Mutations in a nanobody modelled against a Mycena ubiquitin-related protein

The target is a ubiquitin-related protein from Mycena, possibly a single domain of it.

Target sequence: MSAASGEDVKPDVSKIHITVEFNGIQTTFLTKKNKPLFKVLNTFCEKIGVDRKTVKFNFEGVNIRGEETTAEELGIEDGDVIDGQIFQEGGCCLVI

Starting nanobody, numbered sequentially along the chain: EVQLVESGGGLVQAGGSLRLSCVASGIIVSNNRMAWYRQPPGNERDWVATIAGDRTNYADSVKGRFTVSRDNAKNTLYLQMNSLEPEDTATYYCWDFNNPIWGQGTLVTVSS

All structures and binding changes described here are computational predictions, not measurements.

The first mutant combines Arg33→Trp in CDR1 with Asn57→Tyr in CDR2, and predicted binding is reduced. Arg33 lies against the target's Phe59, Val62 and Leu74, forms a salt bridge with Glu60 and hydrogen-bonds to the Leu74 backbone. Asn57 bonds to the backbone of target Glu72. The mutant has no reliable docked position, but tryptophan cannot supply arginine's charge. The starting design is retained.

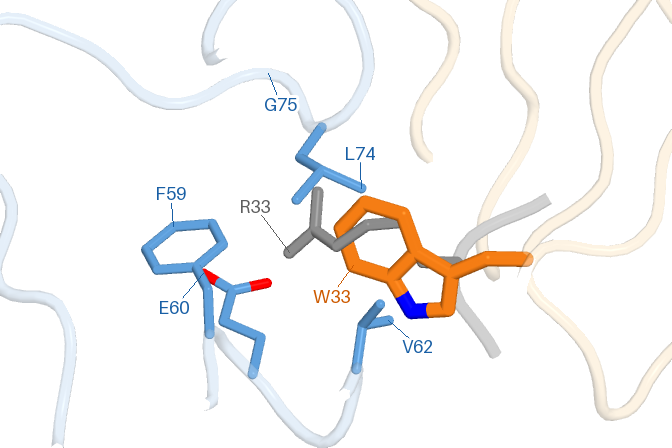
Arg33→Trp beside target Phe59, Glu60, Val62 and Leu74, with the old side chain gray, the new one orange and target residues blue. These views use one predicted model apiece and draw its polar contacts as dashes; some don't hold up in repeat predictions, and the text doesn't count them.

Ala52→Gly, in CDR2, is predicted to stabilize the complex. Neither residue makes a lasting target contact, but nearby Arg55 gains a hydrogen bond to the backbone of target Gly75. Removing the methyl group may let the loop settle more favorably. This mutant becomes the best design so far.

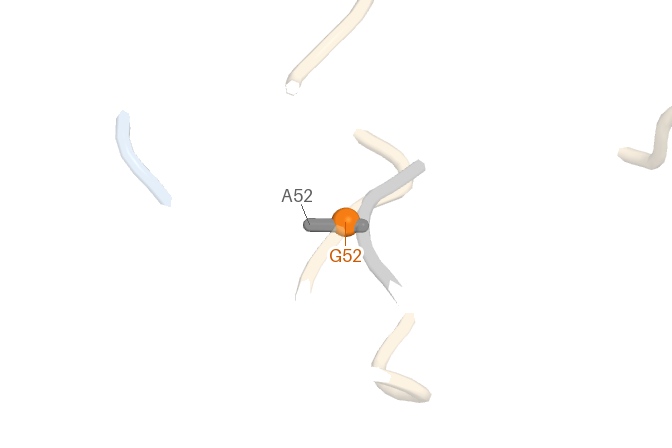
Ala52→Gly, with no target residue near enough to draw.

With Asn57→Ser and the CDR3 mutation Phe97→Met, predicted affinity decreases. Serine keeps the bond to the target's Glu72 backbone, and methionine touches the same target residues as phenylalanine: Val62, Glu73 and Leu74. The contacts therefore do not explain the loss, although a flexible chain may fill this site less well than a ring. Neither mutation is kept.

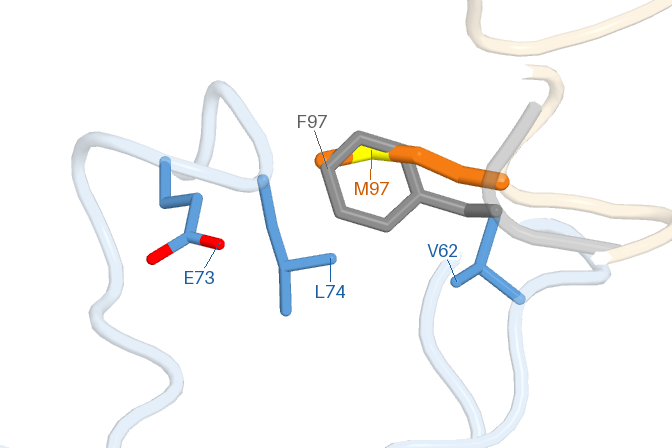
Phe97→Met with target Val62, Glu73 and Leu74.

Arg55→Tyr together with Phe97→Leu is predicted to destabilize the complex strongly. Besides bonding to target Gly75, Arg55 rests against Glu77 and forms salt bridges with Glu77 and Asp80. Neutral tyrosine cannot form these charge pairs, and leucine offers less surface than phenylalanine. The model cannot place the mutant with confidence, and it is discarded.

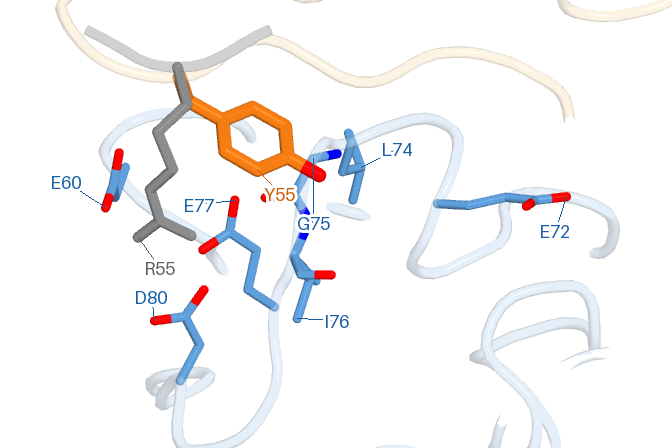
Arg55→Tyr, overlaid on the earlier design's pose, near target Gly75, Glu77 and Asp80.

Ser30→Glu leaves predicted binding essentially unchanged. This CDR1 position has no persistent target contact with either side chain, which probably explains why the added charge matters little. Ser30 stays.

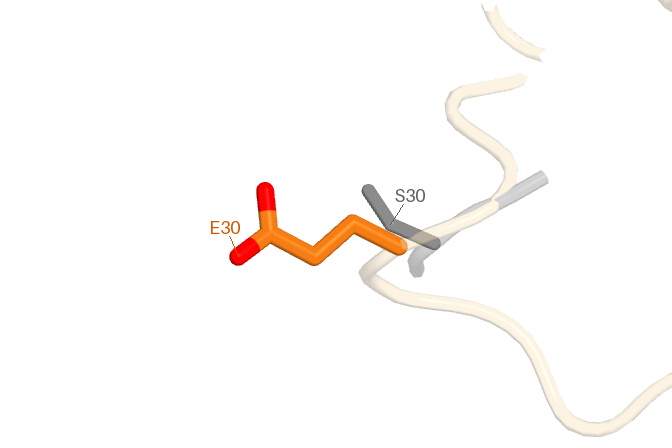
Ser30→Glu, with no target residue within drawing range.

The pairing of Thr50→Met in CDR2 with Phe97→Leu is expected to reduce affinity. Thr50 touches target Glu73 and hydrogen-bonds to its backbone, whereas methionine lacks the hydroxyl and meets Gly75 instead. Leu97 retains target Leu74 but loses Val62 and Glu73. Either loss could account for the result, and both mutations are dropped.

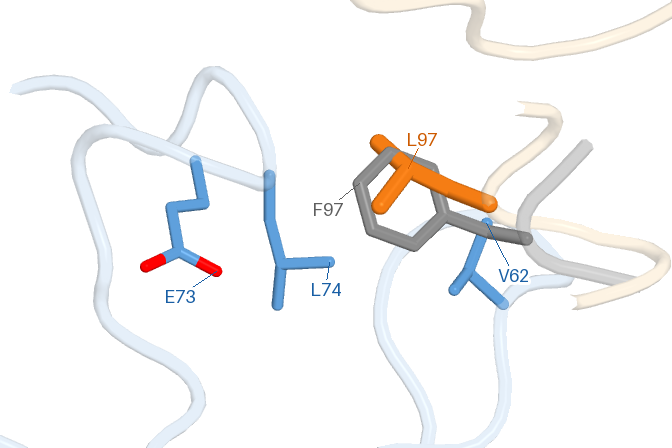
Phe97→Leu with target Val62, Glu73 and Leu74.

When Arg55→Tyr is combined with Asn98→Ile in CDR3, predicted affinity decreases sharply. In the best design so far, Asn98 hydrogen-bonds to the backbone of target Gly61, which an isoleucine side chain cannot do. No dependable binding mode emerges, and the mutant is rejected. The lost charge at position 55 is a plausible cause shared by both Tyr55 mutants.

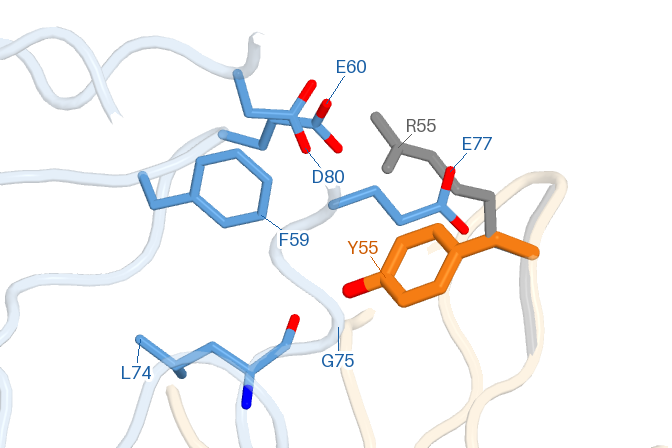
Arg55→Tyr, superimposed on the earlier design's pose, with target Gly75, Glu77 and Asp80.

Predicted binding is greatly reduced by Thr50→His with Asn98→Glu. The mutant's placement is uncertain, so its contacts cannot be assigned. Histidine may be too bulky for the spot where threonine meets the target's Glu73 backbone, while glutamate brings negative charge to an already acidic surface. Neither is carried forward.

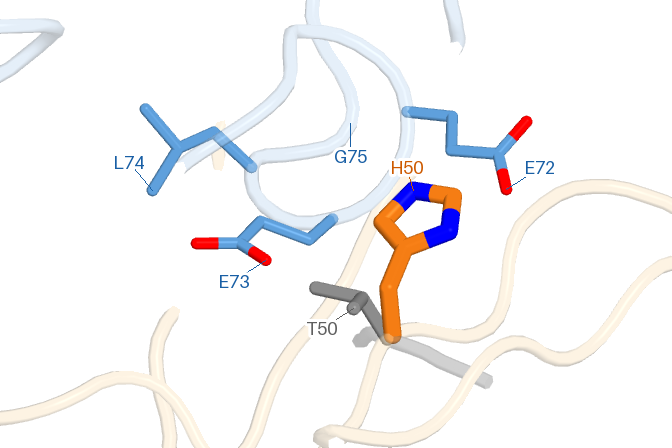
Thr50→His beside target Glu72, Glu73, Leu74 and Gly75.

Phe97→Tyr on its own is predicted to destabilize the complex, and the model no longer settles on a docked arrangement. The only addition is a hydroxyl, which may be hard to accommodate on a ring lying against the target's Val62, Glu73 and Leu74. Phe97 is retained.

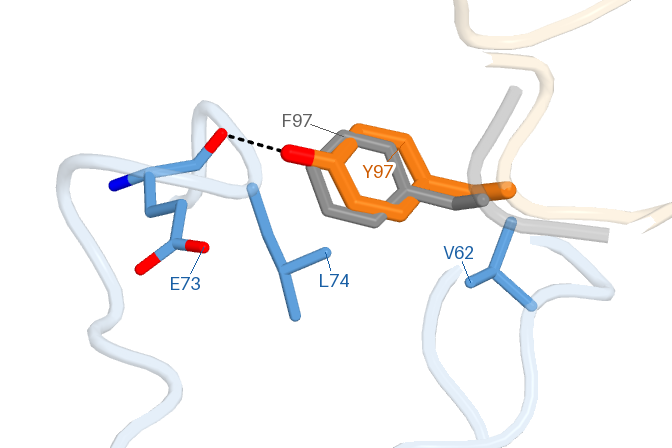
Phe97→Tyr with target Val62, Glu73 and Leu74.

With Asn32→Asp in CDR1 and Pro100→Leu in CDR3, predicted affinity increases. Position 32 has no regular target contact before or after. Proline only grazes target Arg65, whereas leucine sits against it, although binder Asn98 loses its bond to the target's Gly61 backbone. The closer fit at Arg65 is a reasonable explanation, but the two effects are not separated. This mutant is now the best design so far.

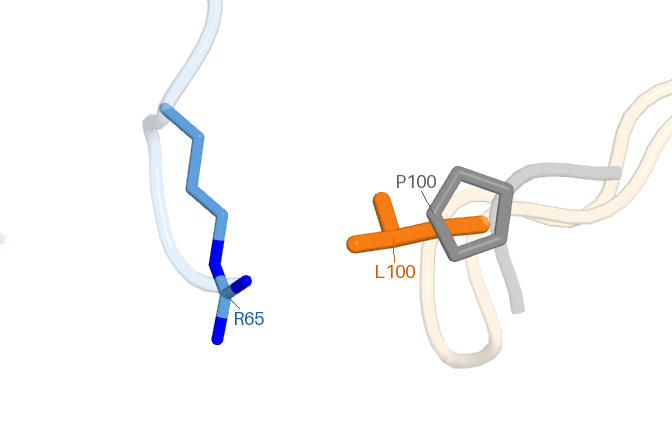
Pro100→Leu beside target Arg65.

Asn31→Ile in CDR1, combined with the reversion Leu100→Pro, is expected to reduce affinity substantially. Asn31 has no stable target contact to lose, while restoring proline presumably gives up the fit against target Arg65. The mutant cannot be docked reliably, and an effect of isoleucine on the loop remains possible. It is set aside.

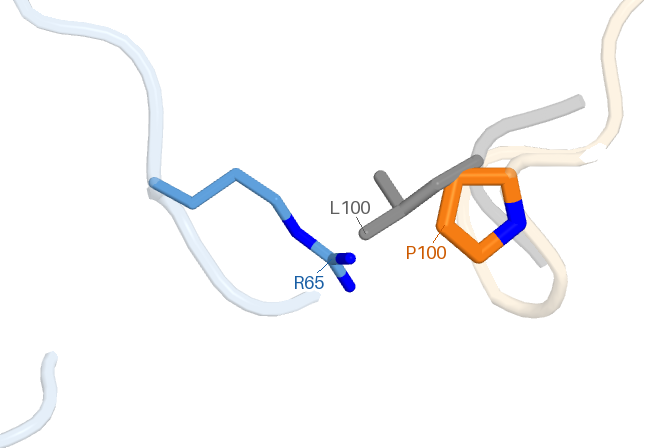
Leu100→Pro beside target Arg65.

For Thr50→Ile with Leu100→Ser, predicted binding is much reduced. Isoleucine keeps threonine's branched shape but lacks a hydroxyl to offer the target's Glu73 backbone, and serine is probably too small to cover Arg65. These remain inferences because the modelled arrangement is unreliable. The best design so far is unchanged.

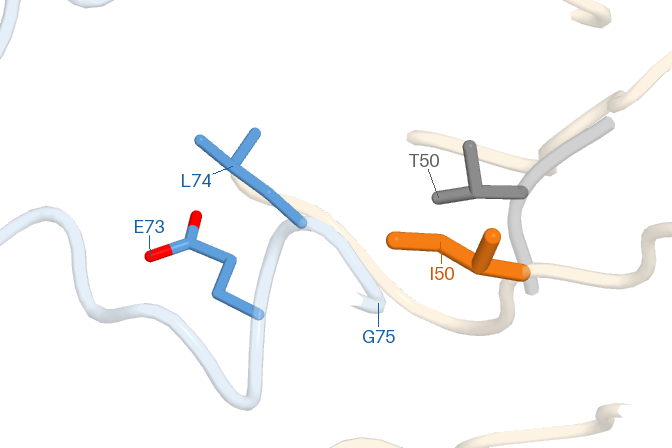
Thr50→Ile with target Glu73, Leu74 and Gly75.

Arg55→His and Asn57→Tyr together are predicted to destabilize the complex markedly. Histidine is shorter than arginine and mostly neutral, making it a poor partner for target Glu77 and Asp80. Tyrosine adds bulk where Asn57 now touches target Gly75. No clear binding mode is found, and both mutations are discarded.

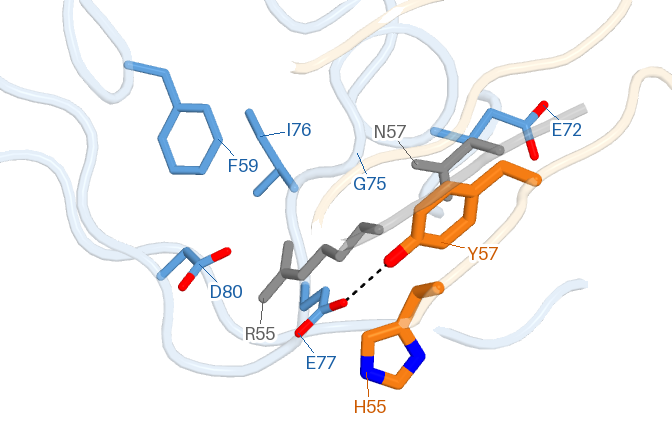
Arg55→His and Asn57→Tyr near target Glu72, Gly75, Glu77 and Asp80.

Asp32→His with Leu100→Tyr is expected to enhance affinity greatly. His32, like aspartate, makes no sustained target contact. Tyr100 keeps leucine's contact with target Arg65 and adds hydrogen bonds to the backbone of Asn63, Arg65 and Gly66, while the binder's framework residue Tyr37 comes to rest against target Glu73. A ring that can both cover the arginine and bond to the surrounding loop likely helps, though removing a negative charge near this acidic target may also contribute. The mutant becomes the best design so far.

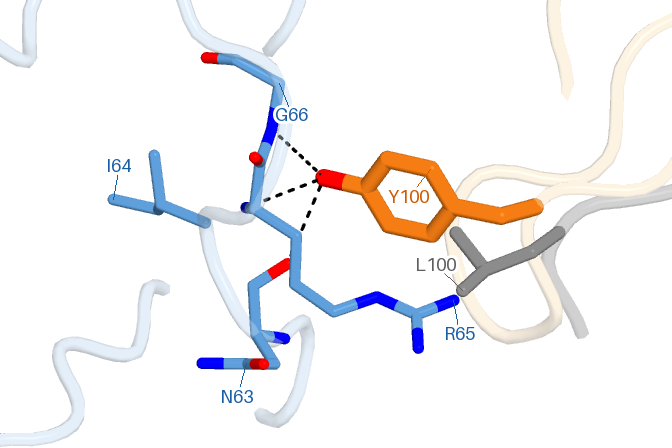
Leu100→Tyr with target Asn63, Ile64, Arg65 and Gly66.

Predicted affinity decreases steeply with Phe97→Asn and Tyr100→Ile. Small, polar asparagine replaces the ring that now lies on target Glu73 and Leu74, and isoleucine has no hydroxyl for the backbone around Arg65. With both rings gone, the model finds no convincing placement. Phe97 and Tyr100 are kept.

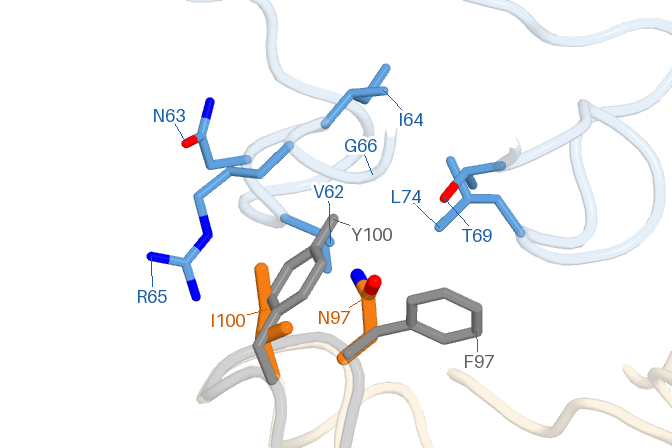
Tyr100→Ile and Phe97→Asn, laid onto the earlier design's pose, with target Asn63, Arg65, Gly66 and Leu74.

The combination of Arg33→Gly and the CDR2 mutation Gly53→Asp is predicted to destabilize the complex severely. Glycine removes the side chain that spans the target's Phe59, Val62 and Leu74 and pairs with Glu60. Gly53 lies just within reach of that same glutamate, so aspartate may be repelled. The docking is uncertain, and the mutant is not retained.

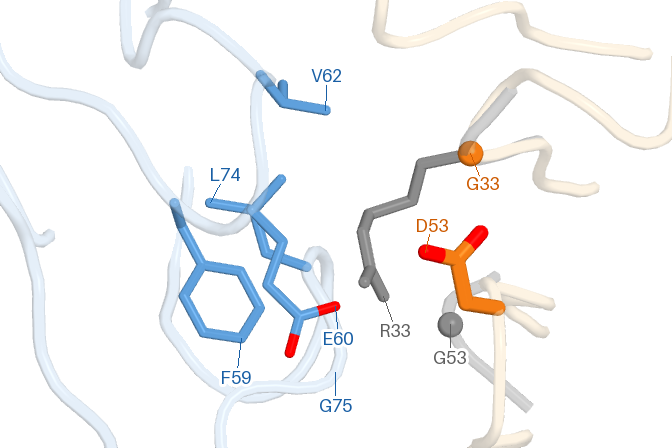
Arg33→Gly and Gly53→Asp, overlaid on the earlier design's pose, near target Phe59, Glu60, Val62 and Leu74.

With Arg33→Lys and Asn99→Arg in CDR3, predicted binding is reduced. Lysine reproduces arginine's contacts, including the salt bridge to target Glu60, and position 99 only brushes target Arg65 in either form. The contacts give no clear explanation. Lysine's smaller charged tip may fit less well, or Arg99 may repel Arg65. Both mutations are dropped.

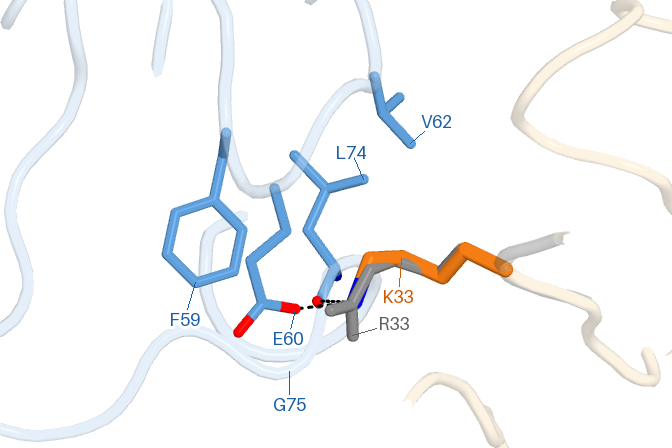
Arg33→Lys with target Phe59, Glu60, Val62 and Leu74.

Phe97→Tyr, this time alongside Tyr100, is expected to reduce affinity. Tyrosine keeps the contact with target Leu74, reaches Val62 and exchanges close packing against Glu73 for a hydrogen bond. That bond may not repay the cost of partly burying a hydroxyl, consistent with the same mutation's earlier result. Phe97 stays.

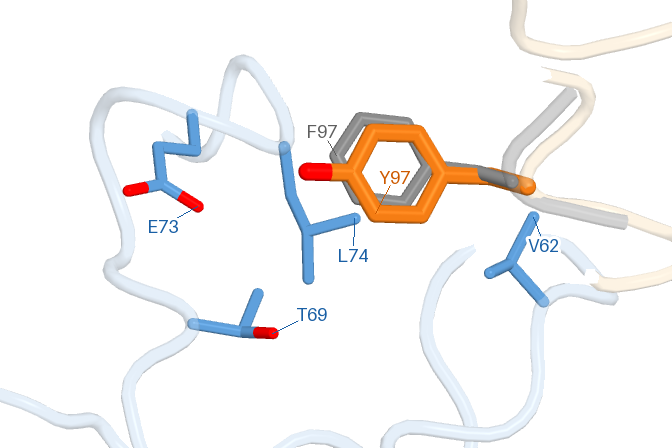
Phe97→Tyr with target Val62, Thr69, Glu73 and Leu74.

Gly53→Ser with Arg55→Trp produces a large decrease in predicted affinity. Position 53 loses its marginal contact with target Glu60. Tryptophan lies against target Leu74 and Gly75, but the salt bridges to Glu77 and Asp80 and the bond to the Gly75 backbone disappear. As in the other position 55 mutants, a ring seems unable to stand in for a long, charged side chain. This mutant is rejected.

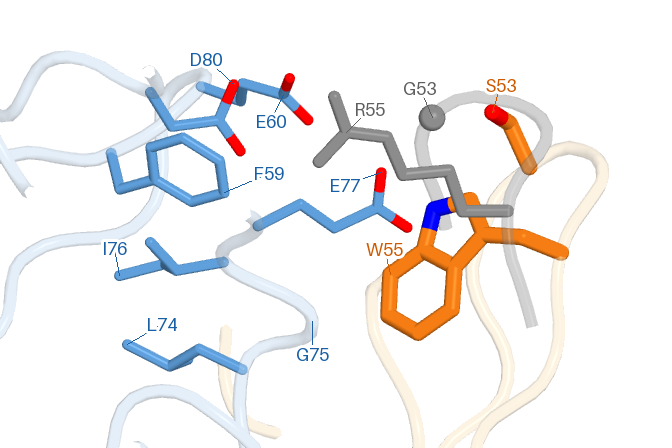
Arg55→Trp and Gly53→Ser with target Glu60, Leu74, Gly75, Glu77 and Asp80.

The best design overall carries Asn32→His, Ala52→Gly and Pro100→Tyr. Its predicted binding is greatly improved over the start, and its interface is modelled with confidence.

Final sequence: EVQLVESGGGLVQAGGSLRLSCVASGIIVSNHRMAWYRQPPGNERDWVATIGGDRTNYADSVKGRFTVSRDNAKNTLYLQMNSLEPEDTATYYCWDFNNYIWGQGTLVTVSS

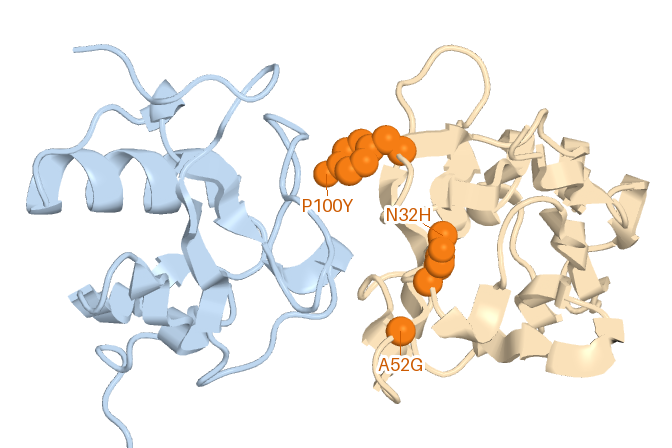
The final complex, with the target pale blue, the nanobody pale orange and side chains that differ from the start shown as orange spheres.

The predictions favor a binder that meets this acidic surface with long, positively charged side chains. Arg33 pairs with target Glu60 while covering Phe59, Val62 and Leu74, and Arg55 pairs with target Glu77 and Asp80. Position 97 favors phenylalanine against target Glu73 and Leu74, and position 100 favors tyrosine, which both covers target Arg65 and bonds to the neighboring backbone. Small polar residues at 50 and 57 reach the backbone of target Glu73 and Glu72, helped by framework Trp47 against both residues and Tyr37 against Glu73. Glycine is favored at 52, apparently for its effect on the loop. The binder's Lys63 remains close to the target's Lys33, a like-charge pairing whose cost is untested.

The predictions argue against replacing either arginine, adding a hydroxyl or removing the ring at 97, enlarging positions 50 and 57, and placing acidic residues at 53 or 98. Only the preferences for Gly52 and for phenylalanine over tyrosine at 97 rest on single mutations; the others are inferred from paired mutations and modelled contacts.